Student: The target is the copper chaperone PCu(A)C from Flavobacteriaceae, possibly just one domain: MTMKKTIATIILWIAFIGVSHAQEGTLFDYQIQKLDSVNYEMQFQLFNTANVQFIEVKFLEQGNELAMNVASLNQKKDGKFYLSCDGDEKMVSPGEMTMNFTHDFGMLQEHSVMVRLLDKDFNLIDSYQKVIEY

The starting binder is a nanobody: EVQLVESGGGVVQPGGSLRLSCAASGFTLEVLRMSWVRQAPGKGPEWVSSINGNGSRTYYADSVKGRFTISRDNSKNTLYLQMNSLRPEDTALYYCAREERDDGETIYKSSQGTLVTVSS

Predicted starting complex, target first:
């Protein structure tokens, strides 16, 4: 048994432990930056890609859905991940992705934002909702 | 058993129109958000559109806005997608999906879909 197998196992385990400690929403985290009156950029980190097919993002006001978009995460034959959203596809690293949203929320200065990870059959894998202030 | 059955696909020329239907059985659409998803040959799935339970809010991928219209008829337990100004890049297998309920109810989507081919 070689030291290389032991080192690789330790590195993966430490990375997994760090992810578990860093996030209450379990498998992912996100932040949103308002770029101008109608444009928003989400920074999204997916810590485990297993079974994730869709990333659903909803902007809410007291339970009312104000806007929604859904991205599709696909691993192609080259082994690389691609994020498809709004007819655009780009190569991504699942640990460091961006998604853009264009919507006029009027005078709102904060949003409750829910993200749902869904499998290929639209079954829920994980979700998290938090208030984002601008 | 809960089922979703799509229909209305076919072959159409660019600029043409098609109307897809998704009939639900074994559950009522009433308050559930429904979605259309498509998968082009050799590509992964792509979300197209969603509609809330009473039909008052609709959502579209930017690639289809202004060309596609999602609707529902809860009295017929059926979801629709009106597709206008079709382009070759709209060629895909289209299927509908049901939103997961918060109470842990099993989520279902159709495994069959309906094929849309846009070509001259």
């Amino acid at each position: 048994m070689t030291m290389k197998k032991t080192i690789a196992t330790i590195i993966l385990w430490i990375a997994f432990i760090g992810v578990s400690h860093a996030q209450e929403g379990t498998l992912f985290d996100y932040q949103i930056q308002k770029l101008d009156s109608v444009n928003y950029e989400m920074q999204f980190q997916l810590f485990n890609t297993a079974n994730v097919q869709f990333i659903e993002v909803k902007f809410l006001e007291q339970g009312n859905e104000l806007a929604m978009n859904v991205a599709s995460l696909n691993q192609k034959k080259d082994g690389k991940f691609y994020l498809s959203c709004d007819g655009d596809e780009k190569m991504v690293s699942p640990g460091e992705m961006t998604m853009n949203f264009t919507h006029d929320f009027g005078m709102l200065q904060e949003h409750s934002v829910m993200v749902r990870l869904l499998d290929k059959d639209f079954n829920l894998i994980d979700s998290y909702q938090k208030v984002i202030e601008y | 058993e809960v089922q979703l059955v799509e229909s209305g696909g076919g072959v159409v020329q660019p600029g043409g129109s098609l109307r897809l239907s998704c009939a639900a059985s074994g559950f009522t659409l009433e308050v559930l958000r429904m979605s259309w998803v498509r998968q082009a040959p050799g590509k992964g799935p792509e979300w197209v559109s969603s509609i809330n339970g009473n039909g008052s809010r609709t959502y579209y991928a930017d690639s289809v806005k202004g060309r596609f219209t999602i609707s529902r008829d809860n009295s017929k337990n059926t979801l629709y997608l009106q597709m206008n100004s079709l382009r070759p890049e709209d060629t895909a297998l289209y299927y509908c999906a049901r939103e997961e309920r918060d109470d842990g109810e099993t989520i279902y989507k159709s495994s069959q879909g309906t094929l849309v081919t846009v070509s001259s």

Where do they meet?

Tutor: Mostly along the target's strands, where Phe54, Met68 and Val70 offer nonpolar surface and Glu56, Lys58, Glu65 and Arg116 form a patch of mixed charge. A target loop adds Asp121, Phe122 and Asn123. Numbering is sequential along each chain, not an antibody scheme. All structures and binding effects here are computed predictions, not measurements.

Student: Would Tyr59Val likely compromise the binder's hold?

Tutor: Yes, the predicted loss is large. Tyr59 hydrogen-bonds to target Glu65 and lies against Ala67 and Met68. Valine lacks both its reach and its hydroxyl, which may explain why this mutant has no reliable placement.

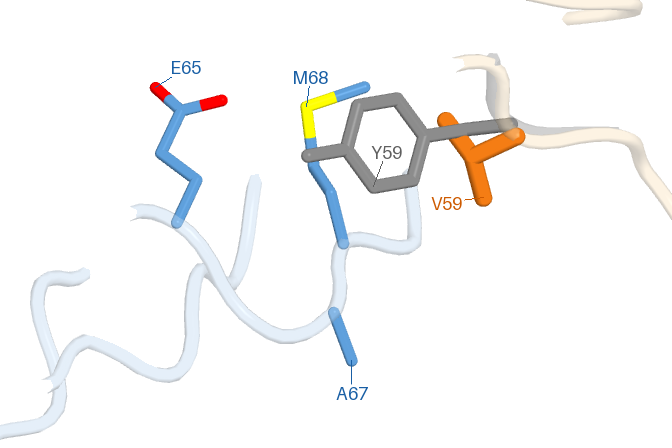
Tyr59Val overlaid on the earlier pose, with the old side chain gray, the new orange, and target Glu65, Ala67 and Met68 blue. Dashes in these pictures mark polar contacts in a single prediction; a bond that most other predictions lack is treated as absent in the text.

Student: Is Ile107Val worth synthesizing for tighter binding?

Tutor: Probably not; predicted binding looks unchanged. Ile107 rests against target Phe122, while the shorter valine only grazes Asn123, so that packing seems dispensable.

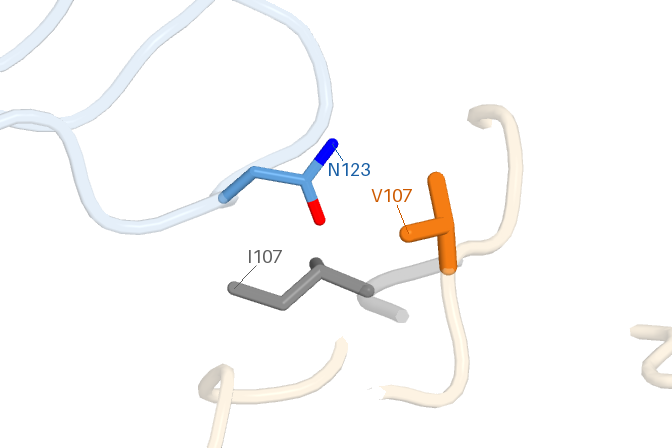
Ile107Val near target Asn123, with the old binder overlaid on the new pose.

Student: What is the expected affinity change for Glu99Lys?

Tutor: A decrease. Glu99 forms a salt bridge with target Arg116. The mutant's pose is uncertain, but lysine presumably turns that attraction into repulsion.

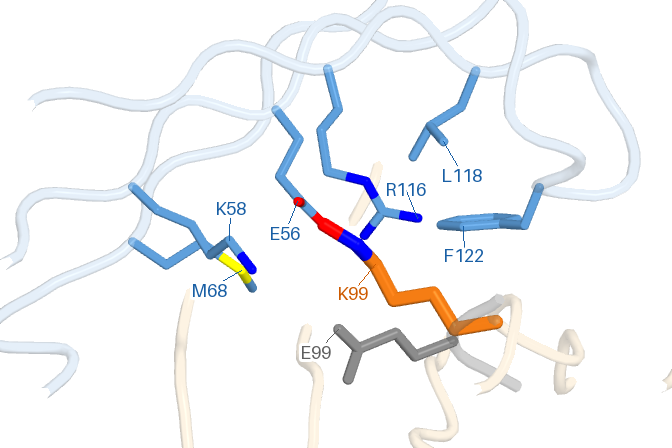
Glu99Lys with target Glu56, Lys58, Arg116 and Phe122.

Student: If Arg33Ser, Ser35Asp and Tyr59Pro were made, would binding suffer?

Tutor: Yes, predicted binding would suffer badly. Originally, Arg33 pairs with target Glu56 and Glu65, and Ser35 meets target Phe122. No dependable pose emerges. Losing Tyr59, putting proline in a strand and placing a charge beside a nonpolar ring could each contribute.

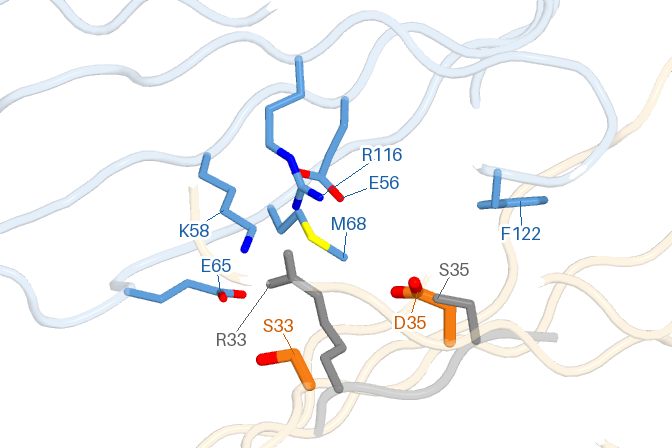
Arg33Ser and Ser35Asp with target Glu56, Glu65 and Phe122.

Student: Would Ile107Ser weaken the hold?

Tutor: Unlikely; the modelled hold stays about the same. Serine still meets target Phe122 and adds packing and a backbone hydrogen bond with Asn123. Elsewhere, binder Glu99 gains contact with target Phe122, while binder Tyr59 leaves target Ala67. These shifts may cancel.

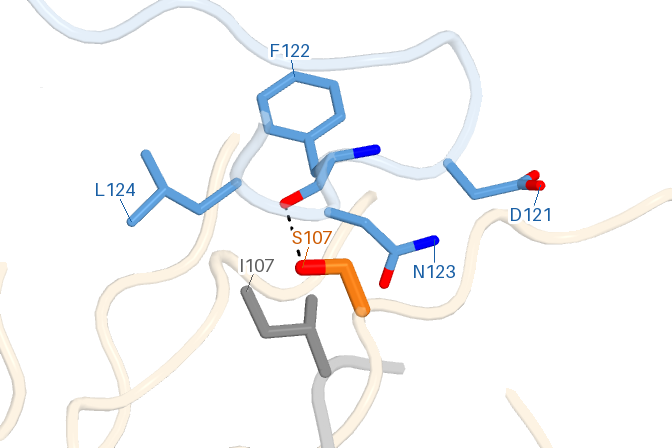
Ile107Ser with target Asp121, Phe122, Asn123 and Leu124.

Student: Is a mutant with Arg33Lys, Arg57Asn and Asp102Glu worth making?

Tutor: No, it is predicted to bind worse. Binder Arg33 and Arg57 both engage target Glu65, the latter through a hydrogen bond to its backbone, while binder Asp102 has no steady partner. Disturbing those arginines is a plausible cause, but there is no trustworthy pose to check.

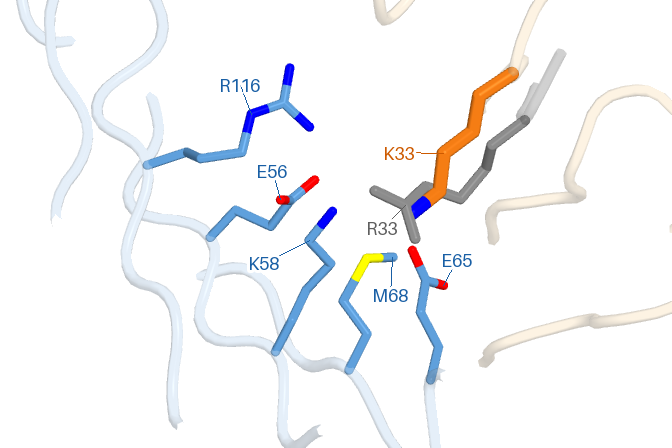
Arg33Lys with target Glu56, Lys58, Glu65 and Arg116.

Student: How should Arg98Lys affect affinity?

Tutor: No effect to speak of is predicted. Arginine only brushes target Phe122, and lysine brushes that and Asp121. Binder Glu100 loses its packing against target Leu124, apparently at little cost.

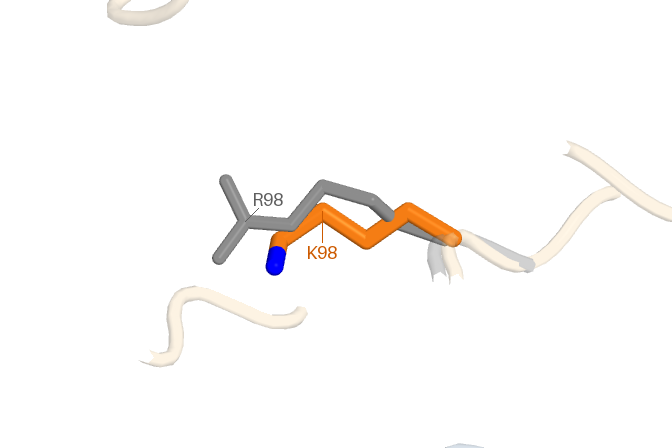
Arg98Lys, with the old binder overlaid on the new pose and no target residue close enough to draw.

Student: Would binding suffer with Arg33Trp and Tyr59Met?

Tutor: Yes, it is predicted to. Trp33 hydrogen-bonds to target Glu65 and leans on it, but forms no salt bridges. Met59 still covers target Ala67 and Met68 but loses the hydrogen bond to Glu65. Either change could be responsible.

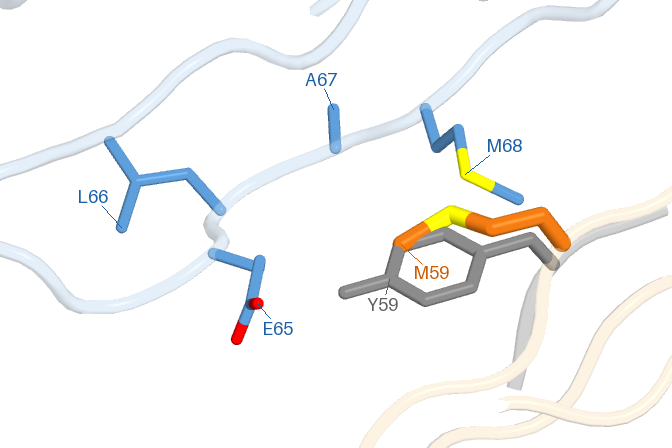
Tyr59Met with target Glu65, Leu66, Ala67 and Met68.

Student: Would Tyr59Leu with Glu99Arg compromise the hold?

Tutor: Yes, severely, by prediction. The mutant cannot be placed with confidence. It removes the hydroxyl that binds target Glu65 and the acid that pairs with target Arg116, so it probably loses two anchors together.

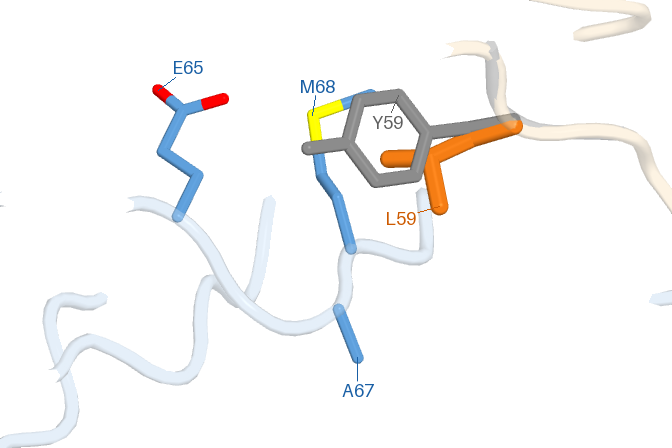
Tyr59Leu overlaid on the earlier pose, with target Glu65, Ala67 and Met68.

Student: Is Ser35Leu worth synthesizing?

Tutor: Probably not; computed binding is about the same. Both side chains sit against target Phe122, and the extra nonpolar bulk finds no new partner.

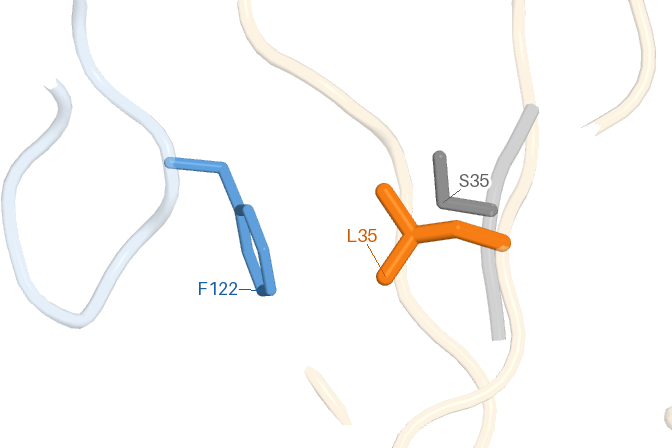
Ser35Leu with target Phe122.

Student: What affinity change is expected for Arg33Asp?

Tutor: An increase. Arg33 bridges to target Glu56 and Glu65 and touches Met68, but also sits near the positive Lys58 and Arg116. Aspartate pairs with target Lys58 instead, though it lies near the negative Glu65, and binder Glu100 stops packing against target Leu124. Relieving the crowding of positive charges may outweigh those costs. This mutant replaces the starting design as the incumbent, the design that further changes build on and are compared with.

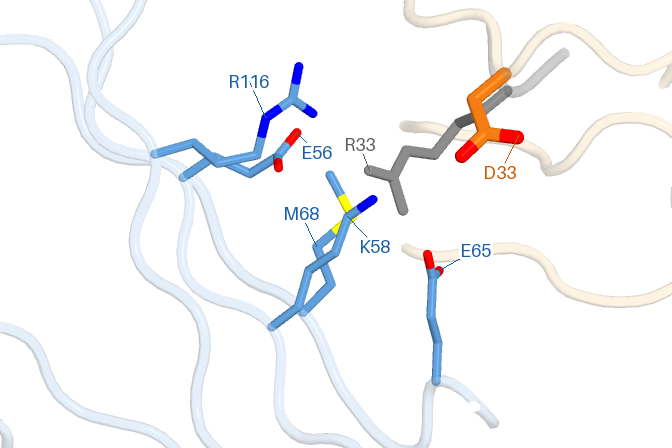
Arg33Asp with target Glu56, Lys58, Glu65 and Arg116.

Student: If Tyr59Thr were made, would binding suffer?

Tutor: Yes, a steep drop is predicted. Threonine still touches target Met68 but loses Ala67 and the hydrogen bond to Glu65. A hydroxyl apparently needs the long ring to deliver it there.

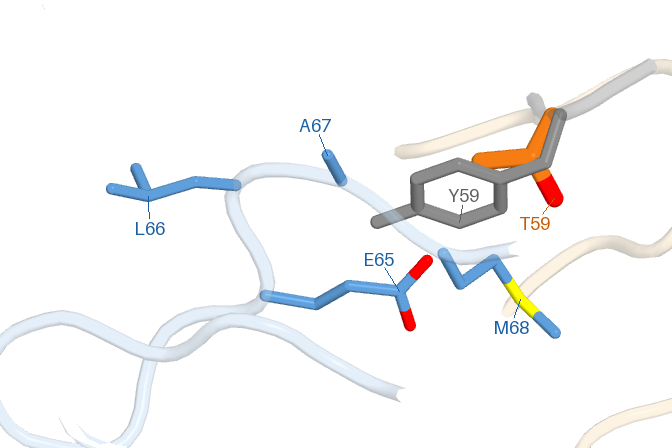
Tyr59Thr with target Glu65, Ala67 and Met68.

Student: Would Asp33Gln with Arg57Lys loosen the hold?

Tutor: Unlikely; the predicted hold tightens, making this the incumbent. Gln33 hydrogen-bonds to both Glu56 and Lys58 on the target. A neutral amide can donate and accept, which should suit mixed charges. Lys57 keeps the bond to the backbone of target Glu65 but loses the packing, and binder Glu99 no longer sits close to the like-charged target Glu56. Neither change can take sole credit.

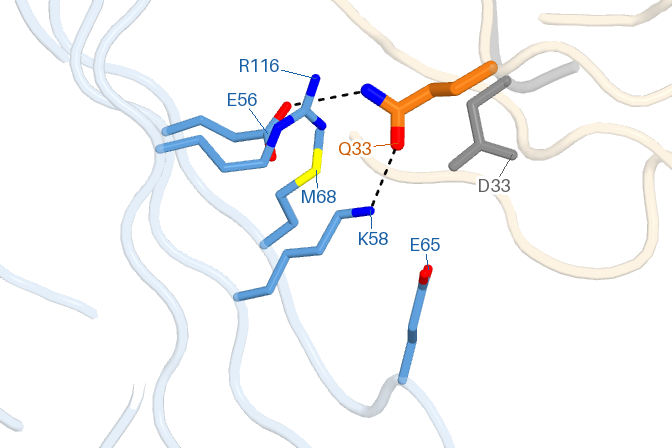
Asp33Gln with target Glu56, Lys58 and Glu65.

Student: Is Gln33Asn worth making for tighter binding?

Tutor: No, it is expected to bind worse. Asparagine has the same amide on a chain one carbon shorter. Both hydrogen bonds disappear, leaving only glancing contact with target Lys58 and Glu65, so reach seems to matter for an amide here.

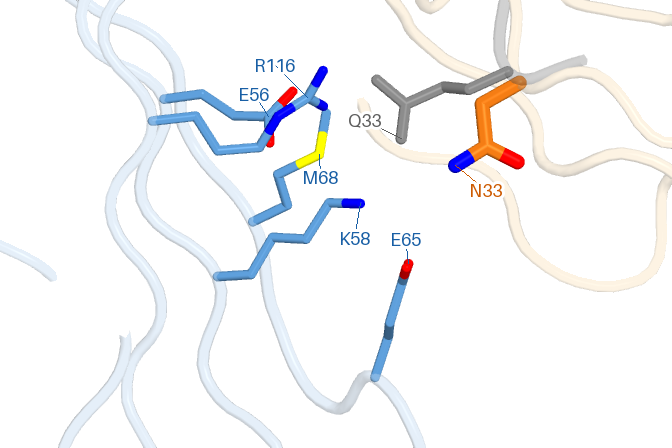
Gln33Asn with target Glu56, Lys58 and Glu65.

Student: What is the expected affinity change for Ser35Asn?

Tutor: Essentially none. Asparagine rests against target Phe122, as serine and leucine do, suggesting that this position tolerates varied neutral side chains.

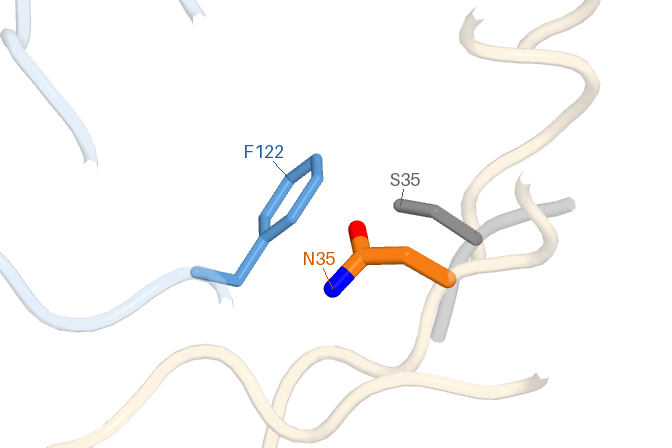
Ser35Asn with target Phe122.

Student: Would binding suffer with Leu29Ser, Thr106Ile and Tyr108Gly?

Tutor: No, predicted binding would improve, and this becomes the incumbent. Binder positions 29 and 106 have no steady target contact before or after. Tyr108 only skims target Asp121 and Asn123, whereas Gly108 makes a backbone hydrogen bond to Asn123. Binder Lys109 also gains a backbone-to-backbone bond with target Asp121, while binder Glu100 lets go of target Asn123 and Leu124. Small, flexible glycine may let the backbone settle against the target loop, though its effect is not isolated.

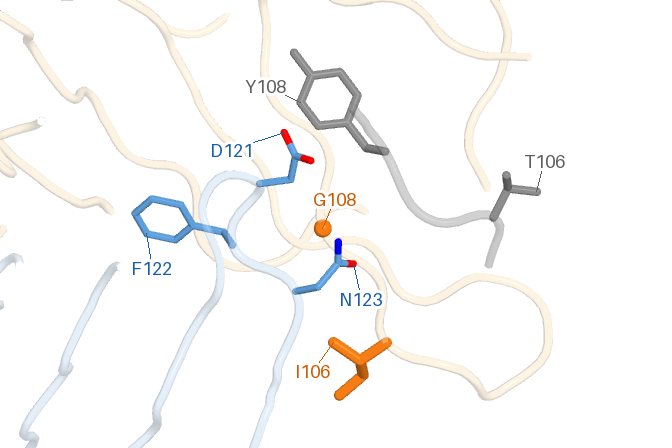
Tyr108Gly and Thr106Ile with target Asp121, Phe122 and Asn123, the old binder overlaid on the new pose.

Student: Would Asn54Glu compromise the hold?

Tutor: Yes, the modelled hold weakens. Neither side chain contacts the target steadily. However, binder Gly108, Lys109 and Ser110 lose their hydrogen bonds to target Asn123 and Asp121, while binder Glu100 regains its bond to target Leu124. Those losses may account for the drop, but the contacts do not explain how this change causes them.

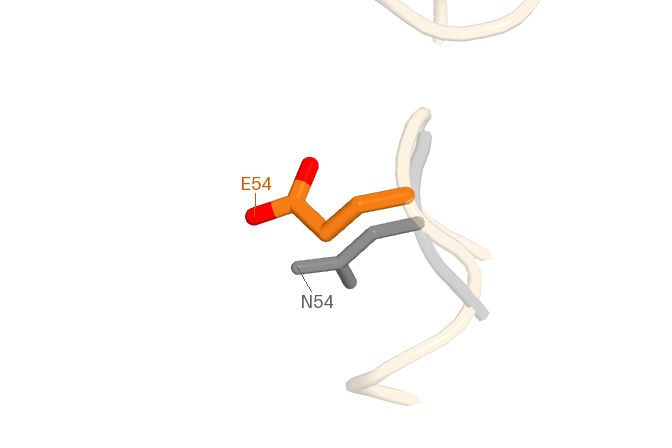
Asn54Glu, with no target residue close enough to draw.

Student: Is Ser50Tyr with Glu99Arg worth synthesizing?

Tutor: No, weaker binding is predicted. Where Ser50 hardly reaches target Met68, tyrosine lies against it and hydrogen-bonds to Lys58. Arg99 engages target Glu56 and Phe122, but now faces Arg116 with a like charge. Binder Tyr59 gains contacts with target Glu65 and Leu66, yet binder Gln33 loses both hydrogen bonds and binder Trp47 leaves target Met68. The new contacts seem to displace more useful ones.

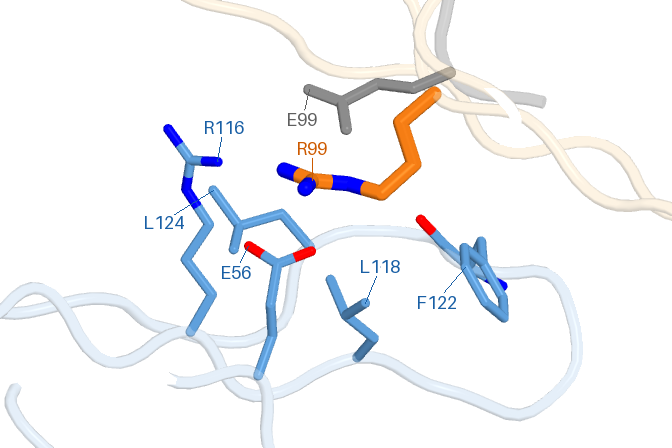
Glu99Arg with target Glu56, Arg116 and Phe122.

Student: Which design is best overall?

Tutor: The incumbent carrying Leu29Ser, Arg33Gln, Arg57Lys, Thr106Ile and Tyr108Gly. It is predicted to bind far better than the start, with a confidently modelled interface.

Its sequence is: EVQLVESGGGVVQPGGSLRLSCAASGFTSEVLQMSWVRQAPGKGPEWVSSINGNGSKTYYADSVKGRFTISRDNSKNTLYLQMNSLRPEDTALYYCAREERDDGEIIGKSSQGTLVTVSS

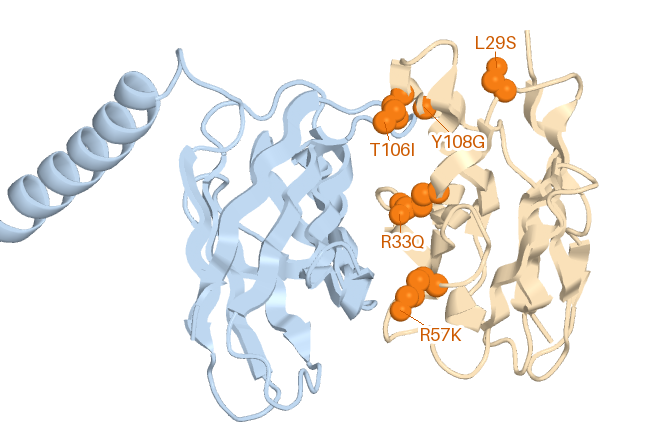
The final complex, with the target pale blue, the binder pale orange and side chains that differ from the start as orange spheres.

Student: So what does this target want from a binder?

Tutor: The predictions favor tyrosine at binder position 59, long enough to cover target Ala67 and Met68 while bonding to Glu65. They favor glutamate at 99, opposite target Arg116, and glutamine at 33, spanning target Glu56 and Lys58, alongside lysine at 57 for the backbone of target Glu65. They also favor binder residues 108 to 110 hydrogen-bonding to target Asp121 and Asn123, perhaps helped by glycine at 108.

Binder Val37, Pro45, Trp47 and Ala97 supply nonpolar packing over target Phe54, Met68, Val70 and Phe122, though no mutant tests them. Binder positions 35, 98 and 107 tolerate the single changes tried, without predicted gain.

The predictions argue against replacing Tyr59, putting a positive charge at 99, shortening Gln33 to asparagine, or adding bulk that displaces existing hydrogen bonds. In the charged patch, they favor side chains that suit all their neighbours over those that simply make the most salt bridges.